A glutamate on a loop, beside strands bearing valines and isoleucines, marks this site on the reductase component of 3-hydroxy-9,10-secoandrosta-1,3,5(10)-triene-9,17-dione monooxygenase from Chloroflexota. The design set against it is an 85-residue minibinder.

Target sequence: MPVDQQVLRAAMRQWSTGVTVVTTLHNGVLGGMTVSSFTSVSLEPPTVLVCLNKDTFAHHLVSQSGIYAISMLAQGQEALSQRFAGFDPTVTDRFEGISFNTAETGCPLLPGAVVWLDCVVVNSIQTGTHTIFLGEVIFAQTNPDLAPLVYHNRKYHTLVEVG

Starting design: DPDERLLDFFYKEFTERYLDKPGGDLSTFVRHLAAKLSPESRRVFEALAAYVEENYPNATARGKVVIAKRLFRAYLRRRRAARRQ

All structures and binding outcomes here are computational estimates, and none has been measured.

At the start, the binder's fourth helix lies against the target. Its Lys69 and Arg70 form salt bridges with that glutamate, Glu104, its Val66 and Ile67 rest on target Val120, and its Arg62 reaches Thr105 and the target's own Ile67. Binder loops add contacts through Asp20, Tyr56, Asn58 and Thr60. All edits are to the binder.

## R70L with L71R

What is the predicted effect of R70L and L71R on binding?

Positive, and both edits carry forward. Binder Arg70 has a salt bridge to target Glu104 and a hydrogen bond to the backbone of target Ile138, whereas Leu70 nestles against both residues. Position 71 makes no lasting contact before or after. A nonpolar fit at 70 may be worth more than the polar bonds, but neither edit can take the credit alone.

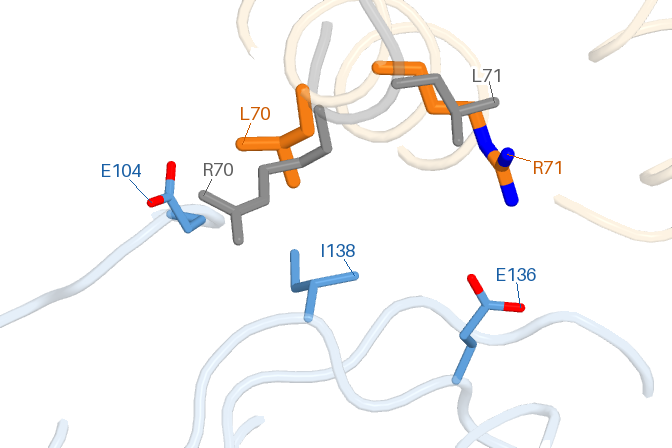
R70L and L71R near target Glu104, Glu136 and Ile138, with old side chains gray, new ones orange and target residues blue. Only one of the repeated predictions is pictured each time, with dashes for its possible hydrogen bonds; the text goes by what most predictions agree on, which may be fewer bonds.

## G63A

For predicted binding, is the G63A variant an upgrade or a downgrade?

A downgrade, so glycine stays. In the binder's fourth helix, Gly63 only grazes target Val120. Ala63 meets target Glu104 instead, and the binder sits differently. There may be too little room for even a methyl group in the earlier arrangement.

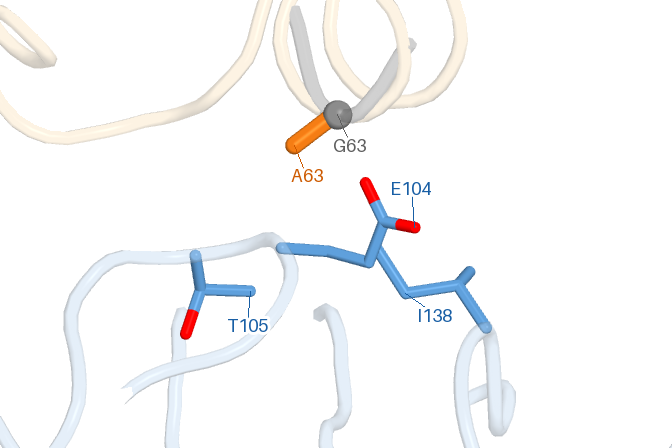
G63A with target Glu104, Thr105 and Ile138, the old binder laid onto the new pose.

## L19A

What verdict would you give L19A for binding the target?

Favourable; predicted binding goes up, and the edit joins the best design so far. Neither leucine nor alanine at this binder loop position keeps in touch with the target, so the contacts do not explain the gain.

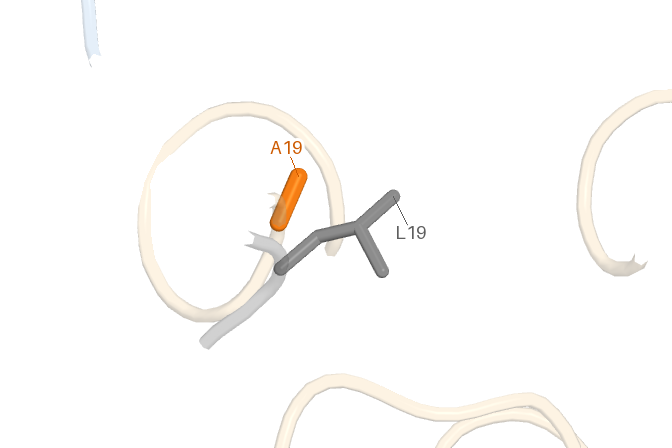
L19A, with no target residue close enough to be drawn.

## D20N

Does the D20N variant gain or lose predicted affinity compared with the best design so far?

It loses a great deal. Binder Asp20, in a loop, lies against target His26 and Asn27 and hydrogen-bonds to the latter's backbone. With Asn20, the binder cannot be placed reliably. Since the two side chains are alike in size, the carboxylate's charge or its ability to accept hydrogen bonds probably matters.

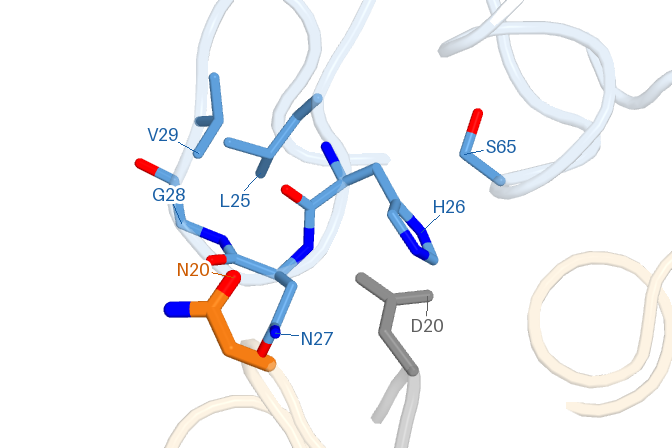
D20N laid onto the earlier design's pose, with target Leu25 through Val29 and Ser65.

## R62L

Is the R62L variant predicted to be the better binder here?

No, it is predicted to be far worse. In the fourth helix, binder Arg62 leans on target Ile67 and hydrogen-bonds to the backbone of target Thr105. Leu62, whose side chain cannot donate such a bond, touches target Ser65 instead. The binder shifts, its Asp20 lets go of target Asn27, and its Tyr11 loses a hydrogen bond to the backbone of target Glu104. Arg62 seems to help align the whole interface.

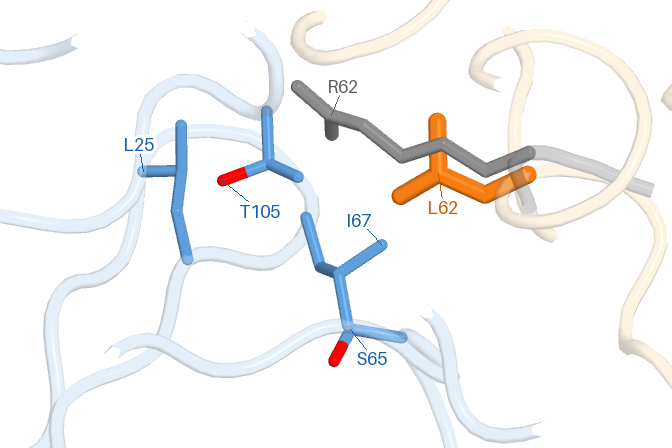
R62L with target Leu25, Ser65, Ile67 and Thr105.

## R62S

Is the R62S variant expected to bind worse than the best design so far?

Yes, much worse, and no dependable bound arrangement emerges. Serine can form hydrogen bonds, but it is probably too short to cover target Ile67 and reach the target backbone at Thr105 as binder Arg62 does.

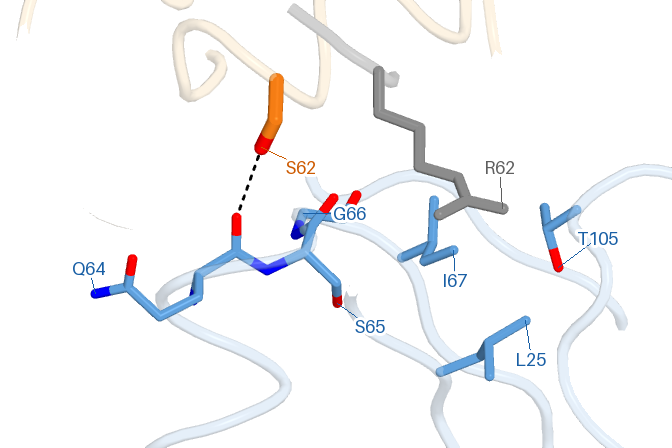
R62S with target Leu25, Gln64 through Ile67, and Thr105.

## A59Q with L70T

What effect are A59Q and L70T together predicted to have on binding?

A strongly negative one. Beforehand, binder loop residue Ala59 brushes target Val121 and Val122, while binder Leu70 sits against target Glu104 and Ile138. Afterwards, the binder's placement is uncertain. Glutamine may crowd the target strand, or the smaller, more polar threonine may cover its patch poorly; this variant cannot separate the two.

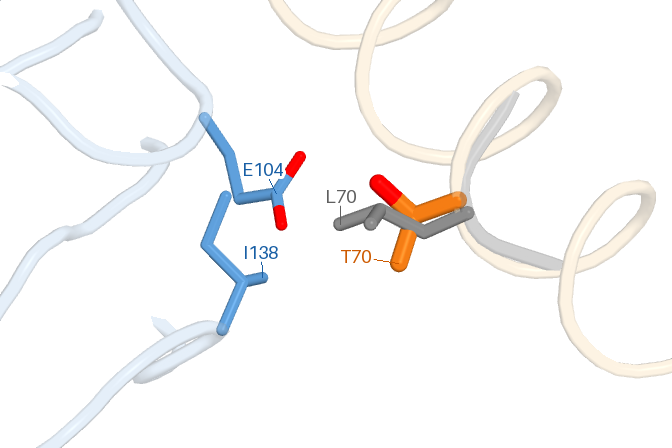
L70T laid onto the earlier design's pose, with target Glu104 and Ile138.

## I67K

Is the I67K variant an upgrade or a downgrade for modelled binding?

A large downgrade. Binder Ile67, in the fourth helix, makes a hydrophobic contact with target Val120, and the lysine variant finds no convincing position on the target. A likely reason is the cost of stripping water from a charged group to set it against a valine.

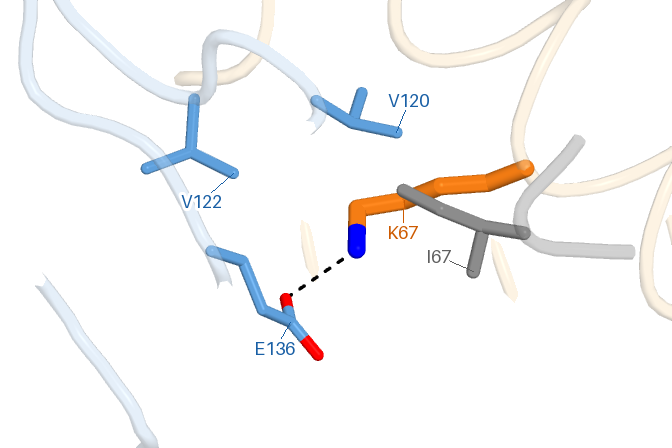
I67K with target Val120, Val122 and Glu136.

## D20H

What verdict does D20H earn for binding the target?

Unfavourable; predicted binding falls steeply. Binder His20 still touches target Asn27 and hydrogen-bonds to it, but lacks aspartate's bond to that residue's backbone and its contact with target His26. Binder Arg62 also loses its bond to target Thr105. Merely keeping a polar contact with this loop appears insufficient.

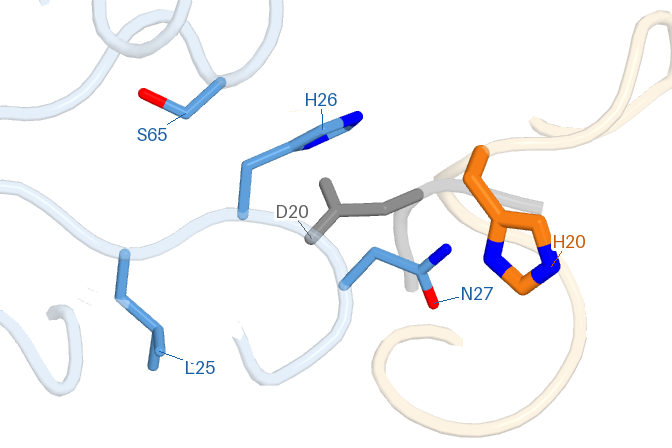
D20H with target Leu25, His26, Asn27 and Ser65.

## T60L with R62H

Does the variant with T60L and R62H gain or lose affinity against the best design so far?

It is predicted to lose affinity. Binder loop residue Thr60 contacts target Ser65 and Gly66 and hydrogen-bonds to the Ser65 backbone; Leu60, having no hydroxyl, keeps only the Gly66 contact. Binder His62 stays against target Ile67 but misses Thr105. Binder Tyr11 and Asp20 also lose their bonds to the target backbone, and Asp20 leaves target His26. The missing hydrogen bonds plausibly explain the decline, though each edit's share is unknown.

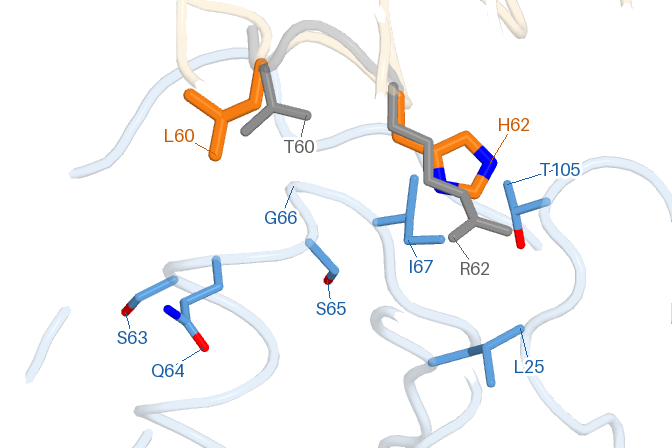
T60L and R62H with target Leu25, Ser63 through Ile67, and Thr105.

## I67R

Is the I67R variant predicted to outdo the best design so far?

No, it is predicted to bind much more weakly. Where binder Ile67 rests on target Val120, arginine leaves the complex without a trustworthy model. As with lysine, a long, charged side chain seems ill suited to this nonpolar spot, even with target glutamates nearby.

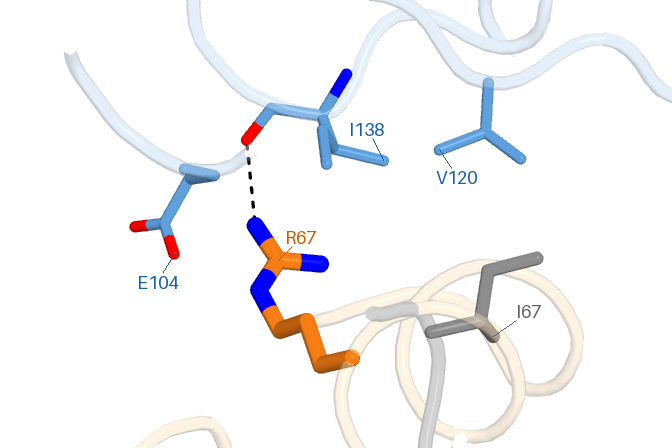
I67R with target Glu104, Val120 and Ile138.

## I67Y

Is the I67Y variant worse in computed binding than the best design so far?

Yes, far worse. Tyrosine replaces the binder isoleucine that meets target Val120, and again no reliable placement results. Tyrosine is uncharged, so charge cannot explain every loss at this position. The spot probably calls for a compact shape as well as a nonpolar surface.

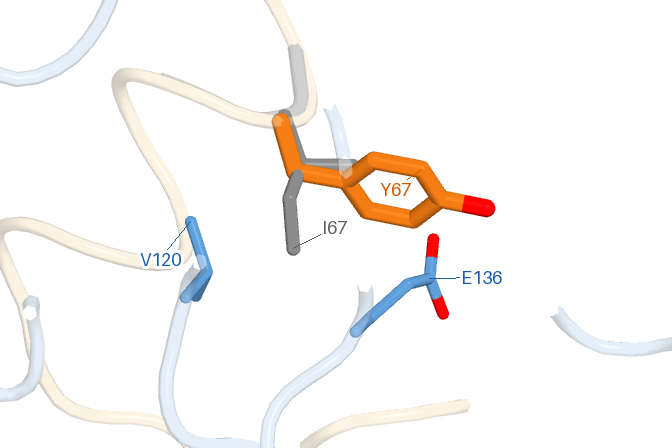
I67Y laid onto the earlier design's pose, with target Val120 and Glu136.

## T60D

How does T60D affect predicted binding?

Negatively, and by a wide margin. Binder Thr60 fits against target Ser65 and Gly66, but with Asp60 it is unclear where the binder sits. Threonine's hydroxyl may donate its hydrogen bond to the Ser65 backbone, something a charged aspartate side chain cannot do.

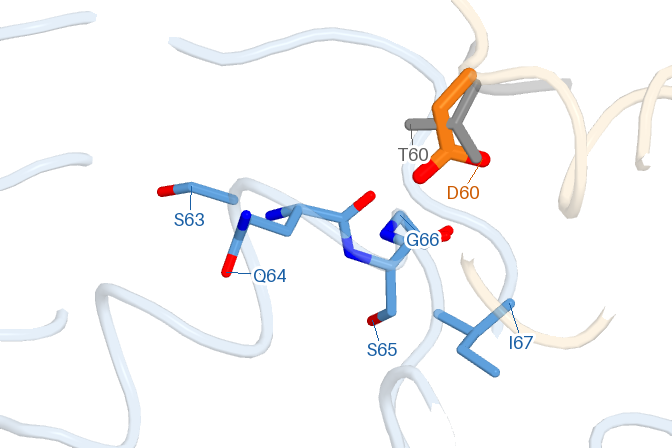
T60D laid onto the earlier design's pose, with target Ser63 through Ile67.

## L70I

Would you expect the L70I variant to be an upgrade or a downgrade for binding?

It is a predicted upgrade and becomes the best design so far. Binder Ile70 touches the same target residues as Leu70, namely Glu104 and Ile138. Branching closer to the backbone may give a snugger fit, although the unchanged partners do not reveal the reason.

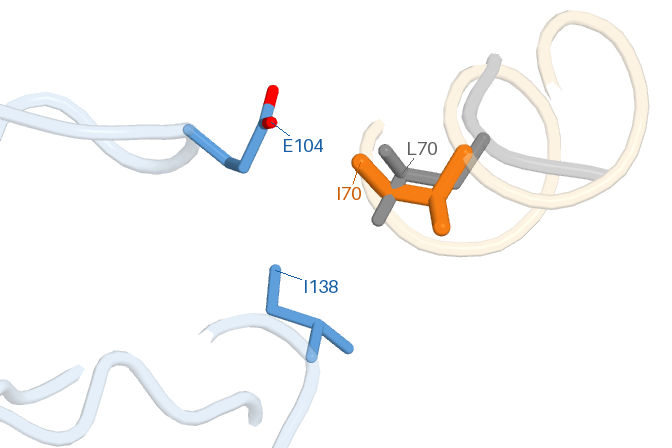
L70I with target Glu104 and Ile138.

## R62F with I70R

What verdict would you give R62F combined with I70R?

Unfavourable; modelled binding drops sharply. Binder Phe62 keeps the contact with target Ile67 but forfeits the bond to Thr105. Binder Arg70 regains its salt bridge to target Glu104 and its bond to the Ile138 backbone, and binder Asn58 gains a hydrogen bond to target Asn123. Meanwhile, binder Asp20, Lys21 and Thr60 lose contacts with target His26, Asn27 and Ser65, respectively. The added polar bonds apparently fail to compensate, and either edit may contribute to the loss.

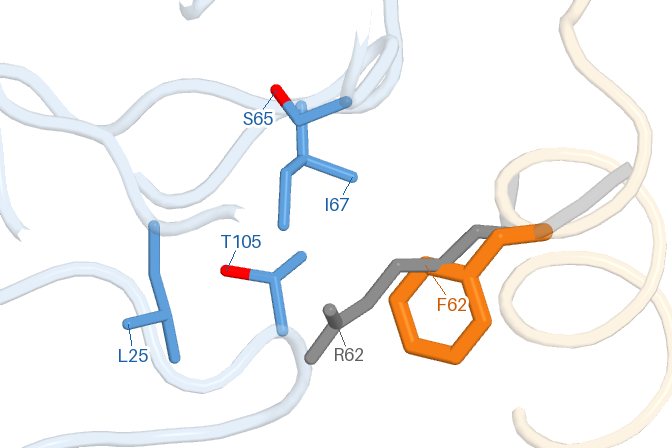
R62F with target Leu25, Ser65, Ile67 and Thr105.

## I70K

Does the I70K variant gain or lose affinity relative to the best design so far?

It loses predicted affinity. Binder Lys70 trades isoleucine's close fit for a salt bridge with target Glu104 and a hydrogen bond to the backbone of target Ile138. Binder Arg73 loses its own salt bridge to that glutamate, suggesting that the new charge competes for a partner already engaged.

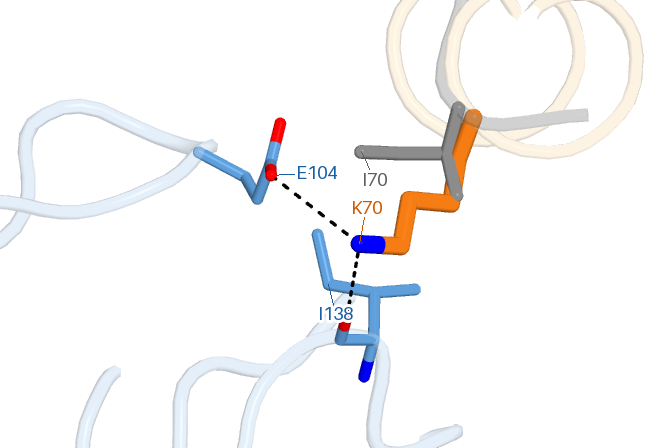
I70K with target Glu104 and Ile138.

## Y11R with Y56I

Is the variant with Y11R and Y56I predicted to be the better binder?

No, it is predicted to be far worse. Tyr11, in the binder's first helix, hydrogen-bonds to the backbone of target Glu104. Tyr56, in a binder loop, lies over target Val122 and Glu136 and hydrogen-bonds to the latter. Without them, no credible complex is modelled. At least one tyrosine seems important, but the paired edits do not show which.

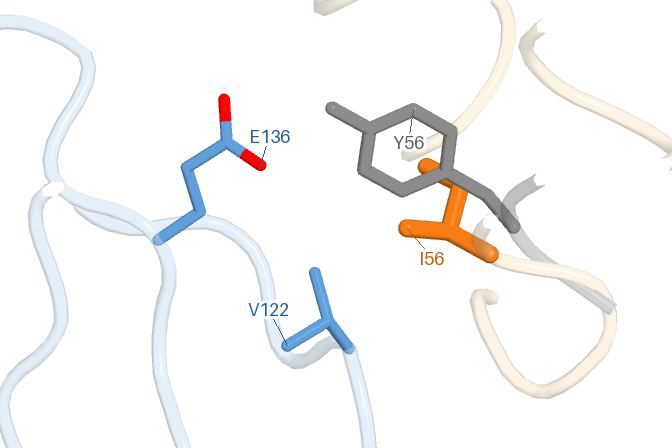
Y56I with target Val122 and Glu136.

## The resulting design

The best design overall carries L19A, R70I and L71R relative to the start. It is predicted to bind far better, and its interface is modelled with confidence. In this complex, binder Arg71 forms a salt bridge with target Glu136.

Final design: DPDERLLDFFYKEFTERYADKPGGDLSTFVRHLAAKLSPESRRVFEALAAYVEENYPNATARGKVVIAKIRFRAYLRRRRAARRQ

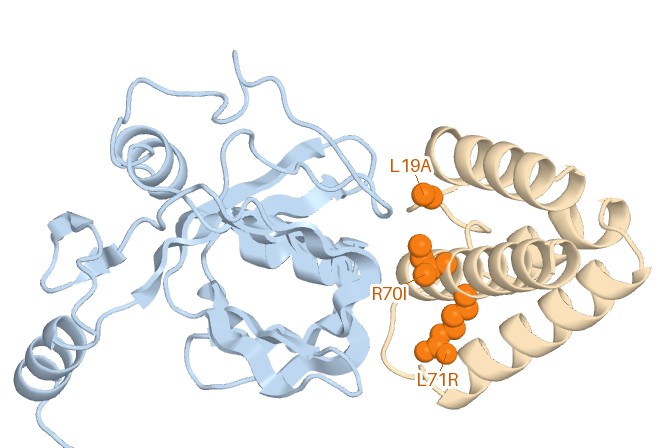
The whole final complex, with the target pale blue, the binder pale orange and side chains that differ from the start as orange spheres.

## What this target wants

The predictions favour compact nonpolar side chains along the binder's fourth helix: Val66 and Ile67 on target Val120, and Ile70 against target Glu104 and Ile138, with glycine kept at 63. Around them, binder Lys69 and Arg73 pair with target Glu104 and binder Arg71 with target Glu136, though no variant tests these charges alone. Alanine is preferred to leucine at binder position 19, for reasons the contacts leave open.

They also favour keeping hydrogen bonds to the target's backbone, from binder Asp20 to Asn27, Thr60 to Ser65 and Arg62 to Thr105. Binder Tyr11 and Tyr56 are best retained, on evidence that covers them only as a pair.

Predicted binding suffers with a positive charge or a tyrosine ring at binder position 67, lysine at 70, alanine at 63, aspartate at 60, and every replacement tried for Asp20 or Arg62, even one as similar as asparagine for aspartate.